Q: A phenylalanine ends the chain of the target, a CARDB domain-containing protein from Kitasatospora, and lies in a site made mostly of β-strands.

The target is: MLATLDTGGNALGDVVITGVPRARTGGLHAVVVTITNTGLDTASYAVQVDFTDTSGKTVDSAVVGAERLPAGEQAQPVAFSRAPADQTLLPVVVKAVRF

The starting nanobody is: QVQLQESGGGLVQPGGSLRLSCAASGRPISKAIIGWFRQAPGKGREFVASIFAAIDETDYTDSVKGRFTISRDNAKNTMYLQMNNLKPEDTATYYCARARRIMISGDPGDYGHWGQGTQVTVSS

Modelled complex:
């Protein structure tokens, strides 16, 4: 879990997730995490994605990001869960940190 | 160039404690993911613990939870592994490593810069 966001570091507005169909991943739960550096300086990003069940309970979490992403540029790391493939999981970006 | 150097290994009795250090040169560990791995003879490298120092996130393999604590001192660019209640099965060469990208992972293939290792022996 991400421990803190600093005042320059809350980056939820820079992050969008796109699900990957499980047929394409061989059964892994996966999302593409699109990070856009909308700031003026090169920065690194860390993004926490929780995989929640249909009741909203977190089943699994992943942290992915981008190191030294130039201003105006985009990175697309993939977050995975190894939770059972027959379980329905809803991915949620719970934190994003710019640092 | 990033360099990592482990220290603090040694011989200890079961139930004893050791503190390993991983001193880094080059890029700061404060913005990186650093992991501890261990390797017993004839085995592959096994994940022990990691820290994402920028946000103080830690992860541990199940067999060490409650016994091992990872920490860091950013001013010294050094990460530590406090190992308590040591057992003979903890005997291994311990390596620290820096992740290739910002991704929390226990897979040694996701780590690109490795130390040379420090031996921990827990005599039974």
């Amino acid at each position: 879990m991400l421990a803190t966001l600093d005042t320059g570091g809350n980056a939820l507005g820079d992050v969008v997730i796109t699900g990957v169909p499980r047929a394409r991943t061989g059964g892994l739960h996966a999302v593409v995490v699109t990070i856009t550096n909308t700031g003026l300086d090169t920065a690194s990003y860390a993004v926490q994605v929780d995989f929640t069940d249909t009741s909203g309970k977190t089943v699994d979490s992943a942290v992915v990001g981008a190191e030294r992403l130039p201003a105006g540029e985009q990175a697309q790391p993939v977050a995975f869960s190894r939770a059972p493939a027959d379980q329905t999981l809803l991915p949620v970006v719970v934190k994003a940190v710019r640092f | 160039q990033v360099q990592l150097q482990e220290s603090g290994g040694g011989l200890v009795q079961p139930g004893g404690s050791l503190r390993l250090s991983c001193a880094a040169s080059g890029r700061p560990i404060s913005k990186a993911i650093i992991g501890w791995f261990r390797q017993a003879p004839g085995k592959g490298r096994e994940f022990v613990a990691s820290i994402f120092a920028a946000i103080d996130e830690t992860d541990y393999t199940d067999s060490v939870k409650g016994r091992f604590t990872i920490s860091r001192d950013n001013a010294k660019n050094t990460m530590y592994l406090q190992m308590n209640n040591l057992k003979p099965e903890d005997t291994a060469t311990y390596y620290c490593a820096r992740a290739r990208r910002i991704m929390i992972s226990g897979d040694p293939g996701d780590y690109g810069h490795w130390g040379q290792g420090t031996q921990v022996t827990v005599s039974s």

How do they meet?

A: With each chain numbered sequentially, not by an antibody scheme, binder K31, F52 and A54 gather around target F99. In CDR3, I102 and I104 form backbone hydrogen bonds with target G65 and V63. All structures and effects on binding here come from computation, not experiment.

Q: What does A54V+G106Y do to the nanobody?

A: Predicted binding is improved, and this variant becomes the baseline. In CDR2, V54 keeps target F99 and also reaches V97. Binder I55 gains a backbone hydrogen bond to target K95, while F52 leaves F99. Y106 in CDR3 finds no lasting partner, so the larger hydrophobic side chain at 54 may help, but neither mutation is isolated.

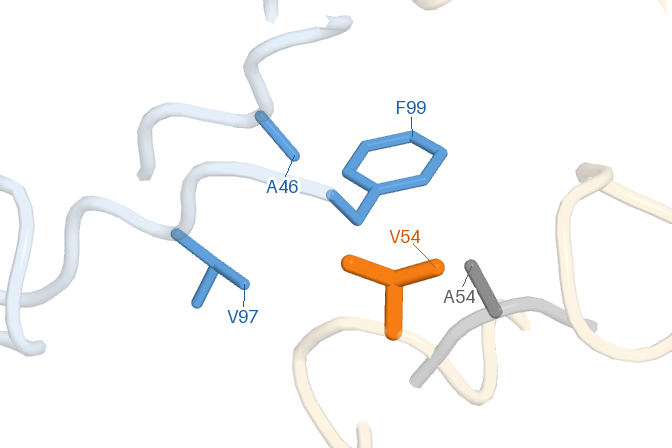
A54V beside target A46, V97 and F99, with the old side chain gray, the new one orange and target residues blue. Here and below, any dashes link polar atoms that lie close in one sampled model; the description keeps to bonds found in a majority of the models.

Q: And F52Y+Y106L?

A: Predicted binding is much weaker, with no reliable placement of the nanobody. F52 rests on target A46 and V63, a nonpolar spot that may not suit a hydroxyl, though Y106L could also contribute.

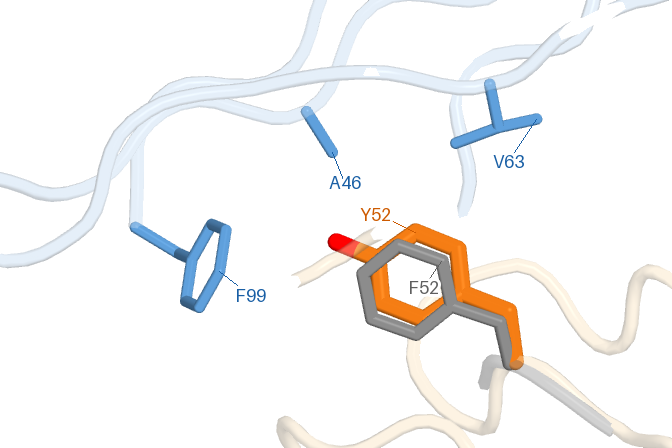
F52Y overlaid on the baseline pose, near target A46, V63 and F99.

Q: What about S30D+I55V?

A: The pair is predicted to be neutral and is not kept. Position 30 in CDR1 stays out of steady contact. The shorter V55 exchanges packing against target V97 for K95, retaining V63 and the backbone hydrogen bond.

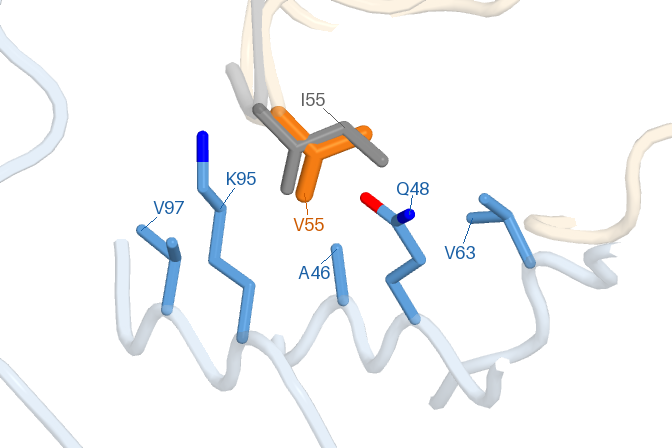
I55V with target V63, K95 and V97.

Q: How does R101V fare?

A: It reduces predicted binding. Neither side chain at this CDR3 position holds onto the target. Binder I55 loses target V97, but the contacts offer no direct explanation.

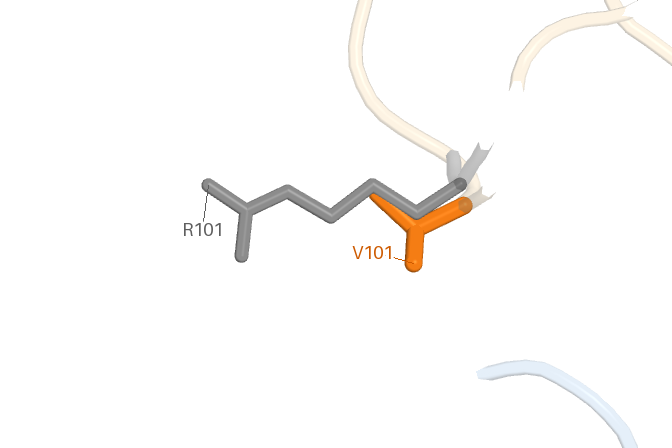
R101V, with no target residue near enough to draw.

Q: And its neighbor, I102E?

A: This is predicted to be strongly deleterious, and the pose becomes uncertain. I102 lies against target A46, G65, E67 and F99. Glutamate probably fits poorly because it brings a negative charge onto nonpolar surface beside the acidic E67.

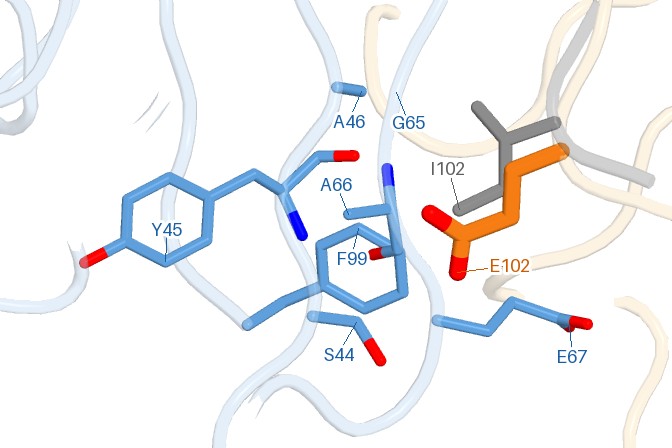
I102E overlaid on the baseline pose, among target A46, G65, E67 and F99.

Q: What happens with I104R?

A: Predicted binding is stronger, so R104 joins the baseline. It preserves the packing and backbone bond with target V63 and adds hydrogen bonds to target S61, including its backbone. Arginine's long stem apparently stands in for isoleucine while its tip reaches polar partners. Binder E57 also settles against V63.

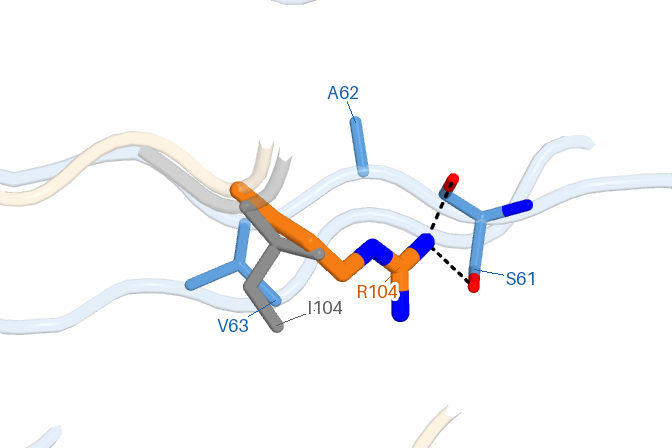
I104R alongside target S61, A62 and V63.

Q: What of R104Y+Y106H?

A: Predicted binding is reduced. Y104 holds target V63 but gives up the S61 hydrogen bonds, and H106 only grazes target R82, which Y106 leans on in the baseline. Binder I55 also loses target V97, and E57 shifts from V63 to Q48. Either mutation could be responsible.

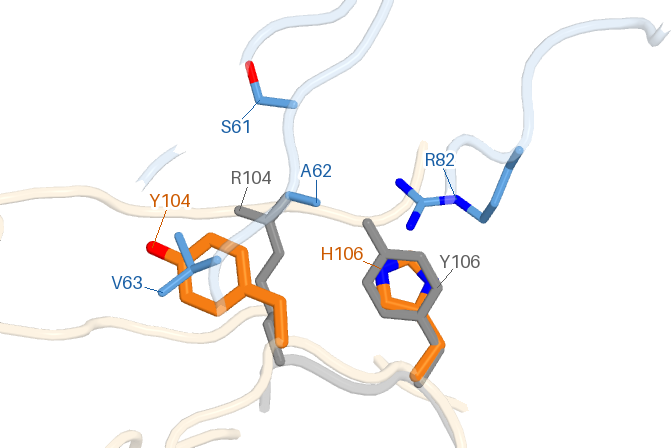
R104Y+Y106H with target S61, V63 and R82.

Q: In CDR2, how about F52S+I55R?

A: Predicted binding is sharply reduced, and no dependable pose emerges. F52 and I55 together cover target A46, V63 and V97. Serine removes an aromatic ring and arginine puts a positive charge near target K95, so both plausibly disturb this hydrophobic patch.

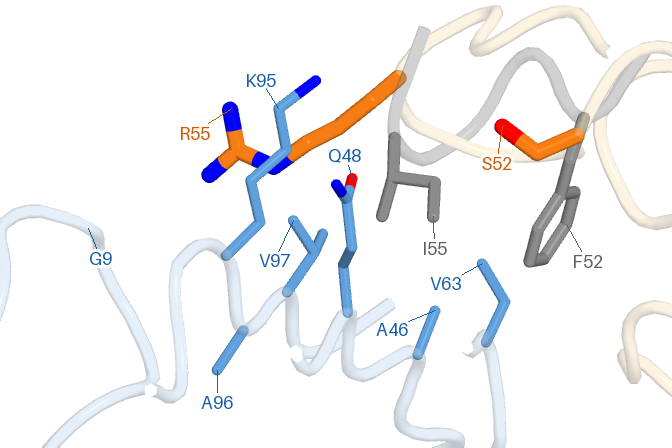
F52S+I55R overlaid on the baseline pose, near target A46, V63, K95 and V97.

Q: And D56N?

A: Predicted binding is essentially unchanged, and the baseline keeps D56. Both residues merely brush target K95, suggesting that this charge matters little.

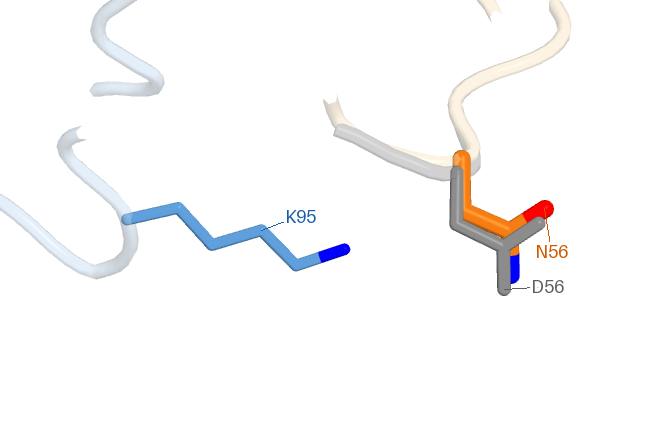
D56N next to target K95.

Q: What does I102L do?

A: It weakens predicted binding. Leucine retains the backbone bond and packing at target G65, plus E67 and F99, but misses A46. Binder V54 loses target V97, while F52 regains F99. The site seems to read the branching of a side chain as well as its hydrophobicity.

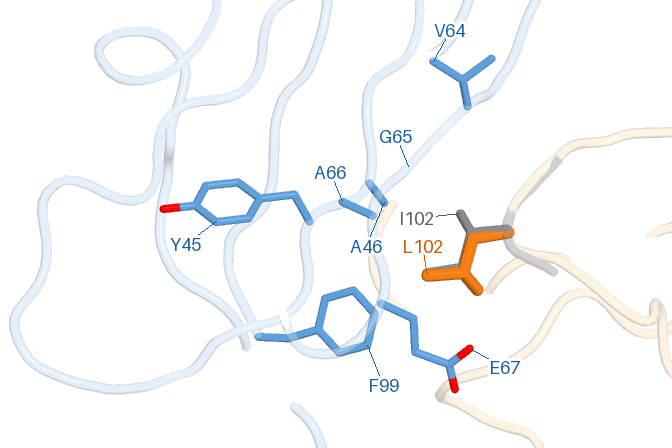
I102L among target A46, G65, E67 and F99.

Q: How about A99S+R104I in CDR3?

A: Predicted binding is far weaker. Returning to isoleucine removes the hydrogen bonds to target S61, and binder E57 leaves target V63. The drop exceeds the earlier gain from I104R, so A99S may add an indirect cost, although binder position 99 has no steady target contact either way.

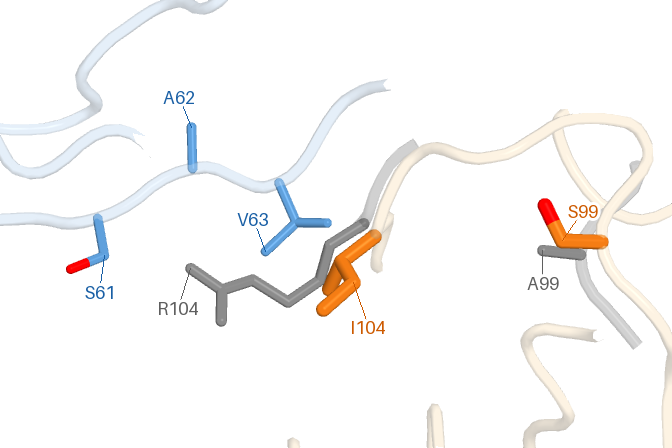
A99S+R104I with target S61, A62 and V63.

Q: What comes of I55L+M103L?

A: The pair is predicted to be beneficial, and both mutations enter the baseline. L55 keeps target A46, V63, V97 and the backbone bond, and extends its packing to Q48 and K95. L103 only skims target V63 and V64, much as methionine skims V63. A better fit at 55 is plausible, but the two effects cannot be separated.

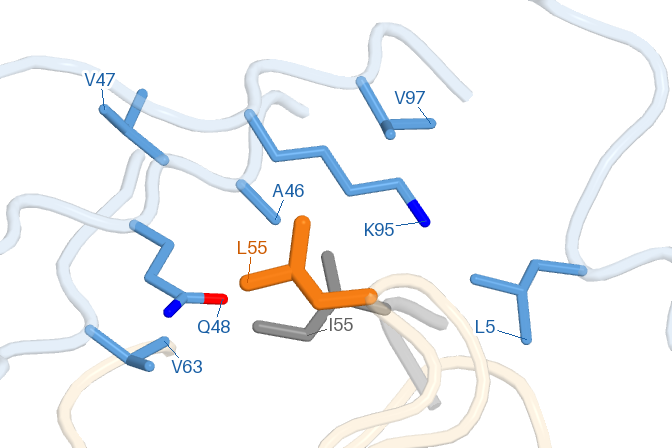
I55L amid target A46, Q48, V63, K95 and V97.

Q: And L55N?

A: Predicted binding is greatly reduced, leaving the pose unresolved. Asparagine is close to leucine in size but polar, which suggests that the surface around target A46, V63 and V97 needs a hydrophobic partner.

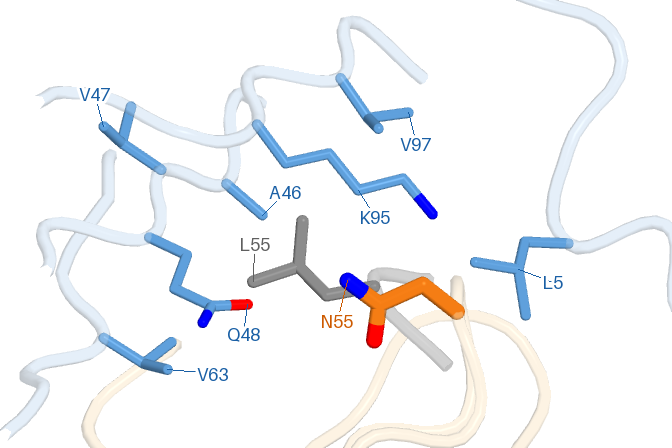
L55N overlaid on the baseline pose, amid target A46, V63, K95 and V97.

Q: What is the effect of E57F?

A: Predicted binding is improved, and F57 is carried forward. Where glutamate rests only on target V63, the ring spans Q48, S61 and V63, probably covering more surface without burying a charge. Binder R104 trades a hydrogen bond to target S61 for a salt bridge with D60, though it also nears the target's like-charged R82.

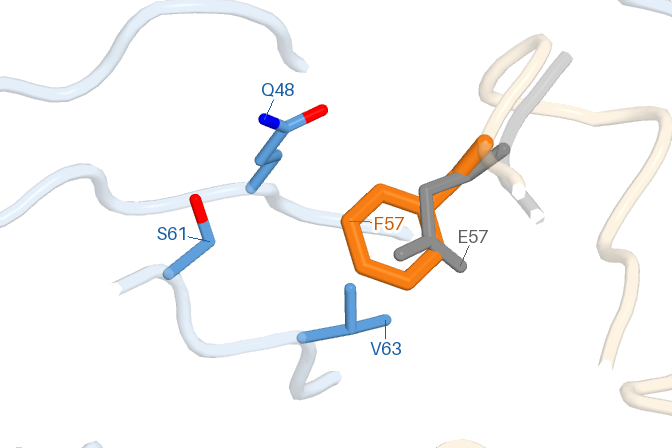
E57F with target Q48, S61 and V63.

Q: How does L55F+Y106W turn out?

A: It is predicted to be highly deleterious. F55 adds target V47, and W106 still lies against target R82. However, binder V54 and I102 both lose target F99, and I102 loses A46 too. The extra bulk, from either mutation, may lever the loops out of place.

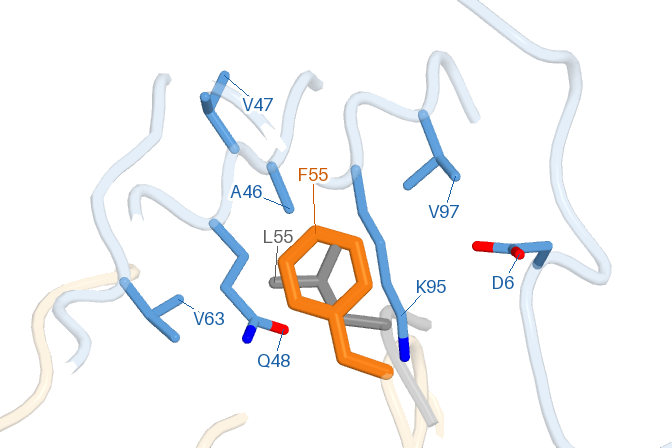
L55F among target A46, V47, Q48, V63, K95 and V97.

Q: And L55R+R104Y?

A: Predicted binding is much weaker, with no trustworthy pose to inspect. Arginine again brings charge to the hydrophobic patch, and tyrosine cannot form the salt bridge with target D60. Both may contribute.

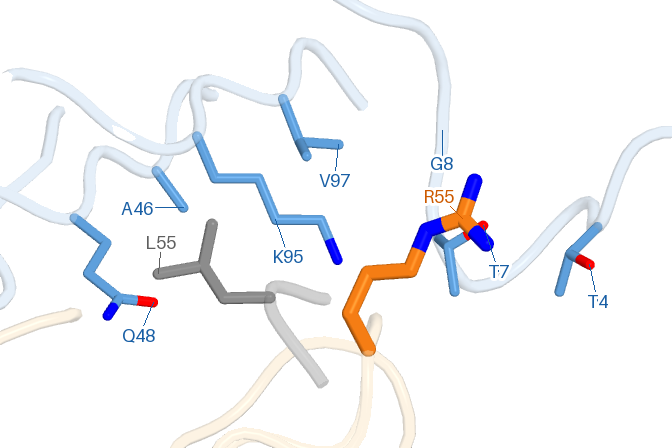
L55R overlaid on the baseline pose, near target A46, Q48, K95 and V97.

Q: Which design is best overall?

A: The one carrying A54V+I55L+E57F+M103L+I104R+G106Y, whose predicted binding is far stronger than that of the starting nanobody.

Its sequence is: QVQLQESGGGLVQPGGSLRLSCAASGRPISKAIIGWFRQAPGKGREFVASIFAVLDFTDYTDSVKGRFTISRDNAKNTMYLQMNNLKPEDTATYYCARARRILRSYDPGDYGHWGQGTQVTVSS

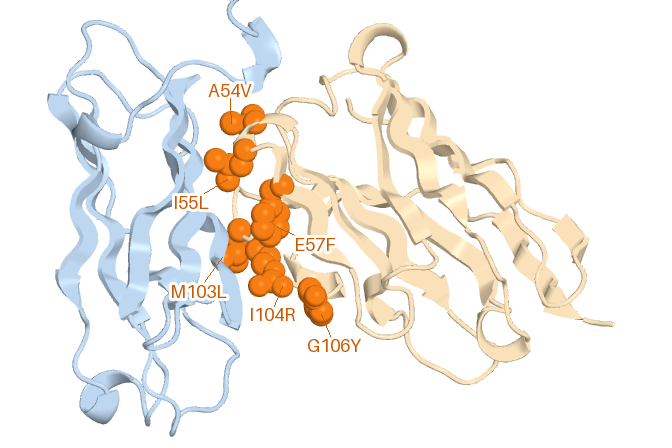
The final complex, with the target pale blue, the binder pale orange and side chains that differ from the start as orange spheres.

Q: So what does this target want from a binder?

A: The predictions favor a hydrophobic CDR2, with F52, V54, L55 and F57 spread over target A46, V63, V97 and F99. Binder position 55 does best with a medium-sized aliphatic side chain, and 57 with an aromatic ring in place of an acid.

In CDR3, they favor backbone pairing with target G65 and V63, supported by isoleucine at 102 and by an arginine at 104 that reaches target D60 and S61. Binder Y106 rests on target R82, though its own contribution is never isolated.

They argue against a polar residue at 55, an acid or altered branching at 102, and replacing R101 with valine, despite its lack of steady contacts. Less certainly, because the evidence comes from paired mutations, they also disfavor replacing F52 or putting a charged or aromatic side chain at 55.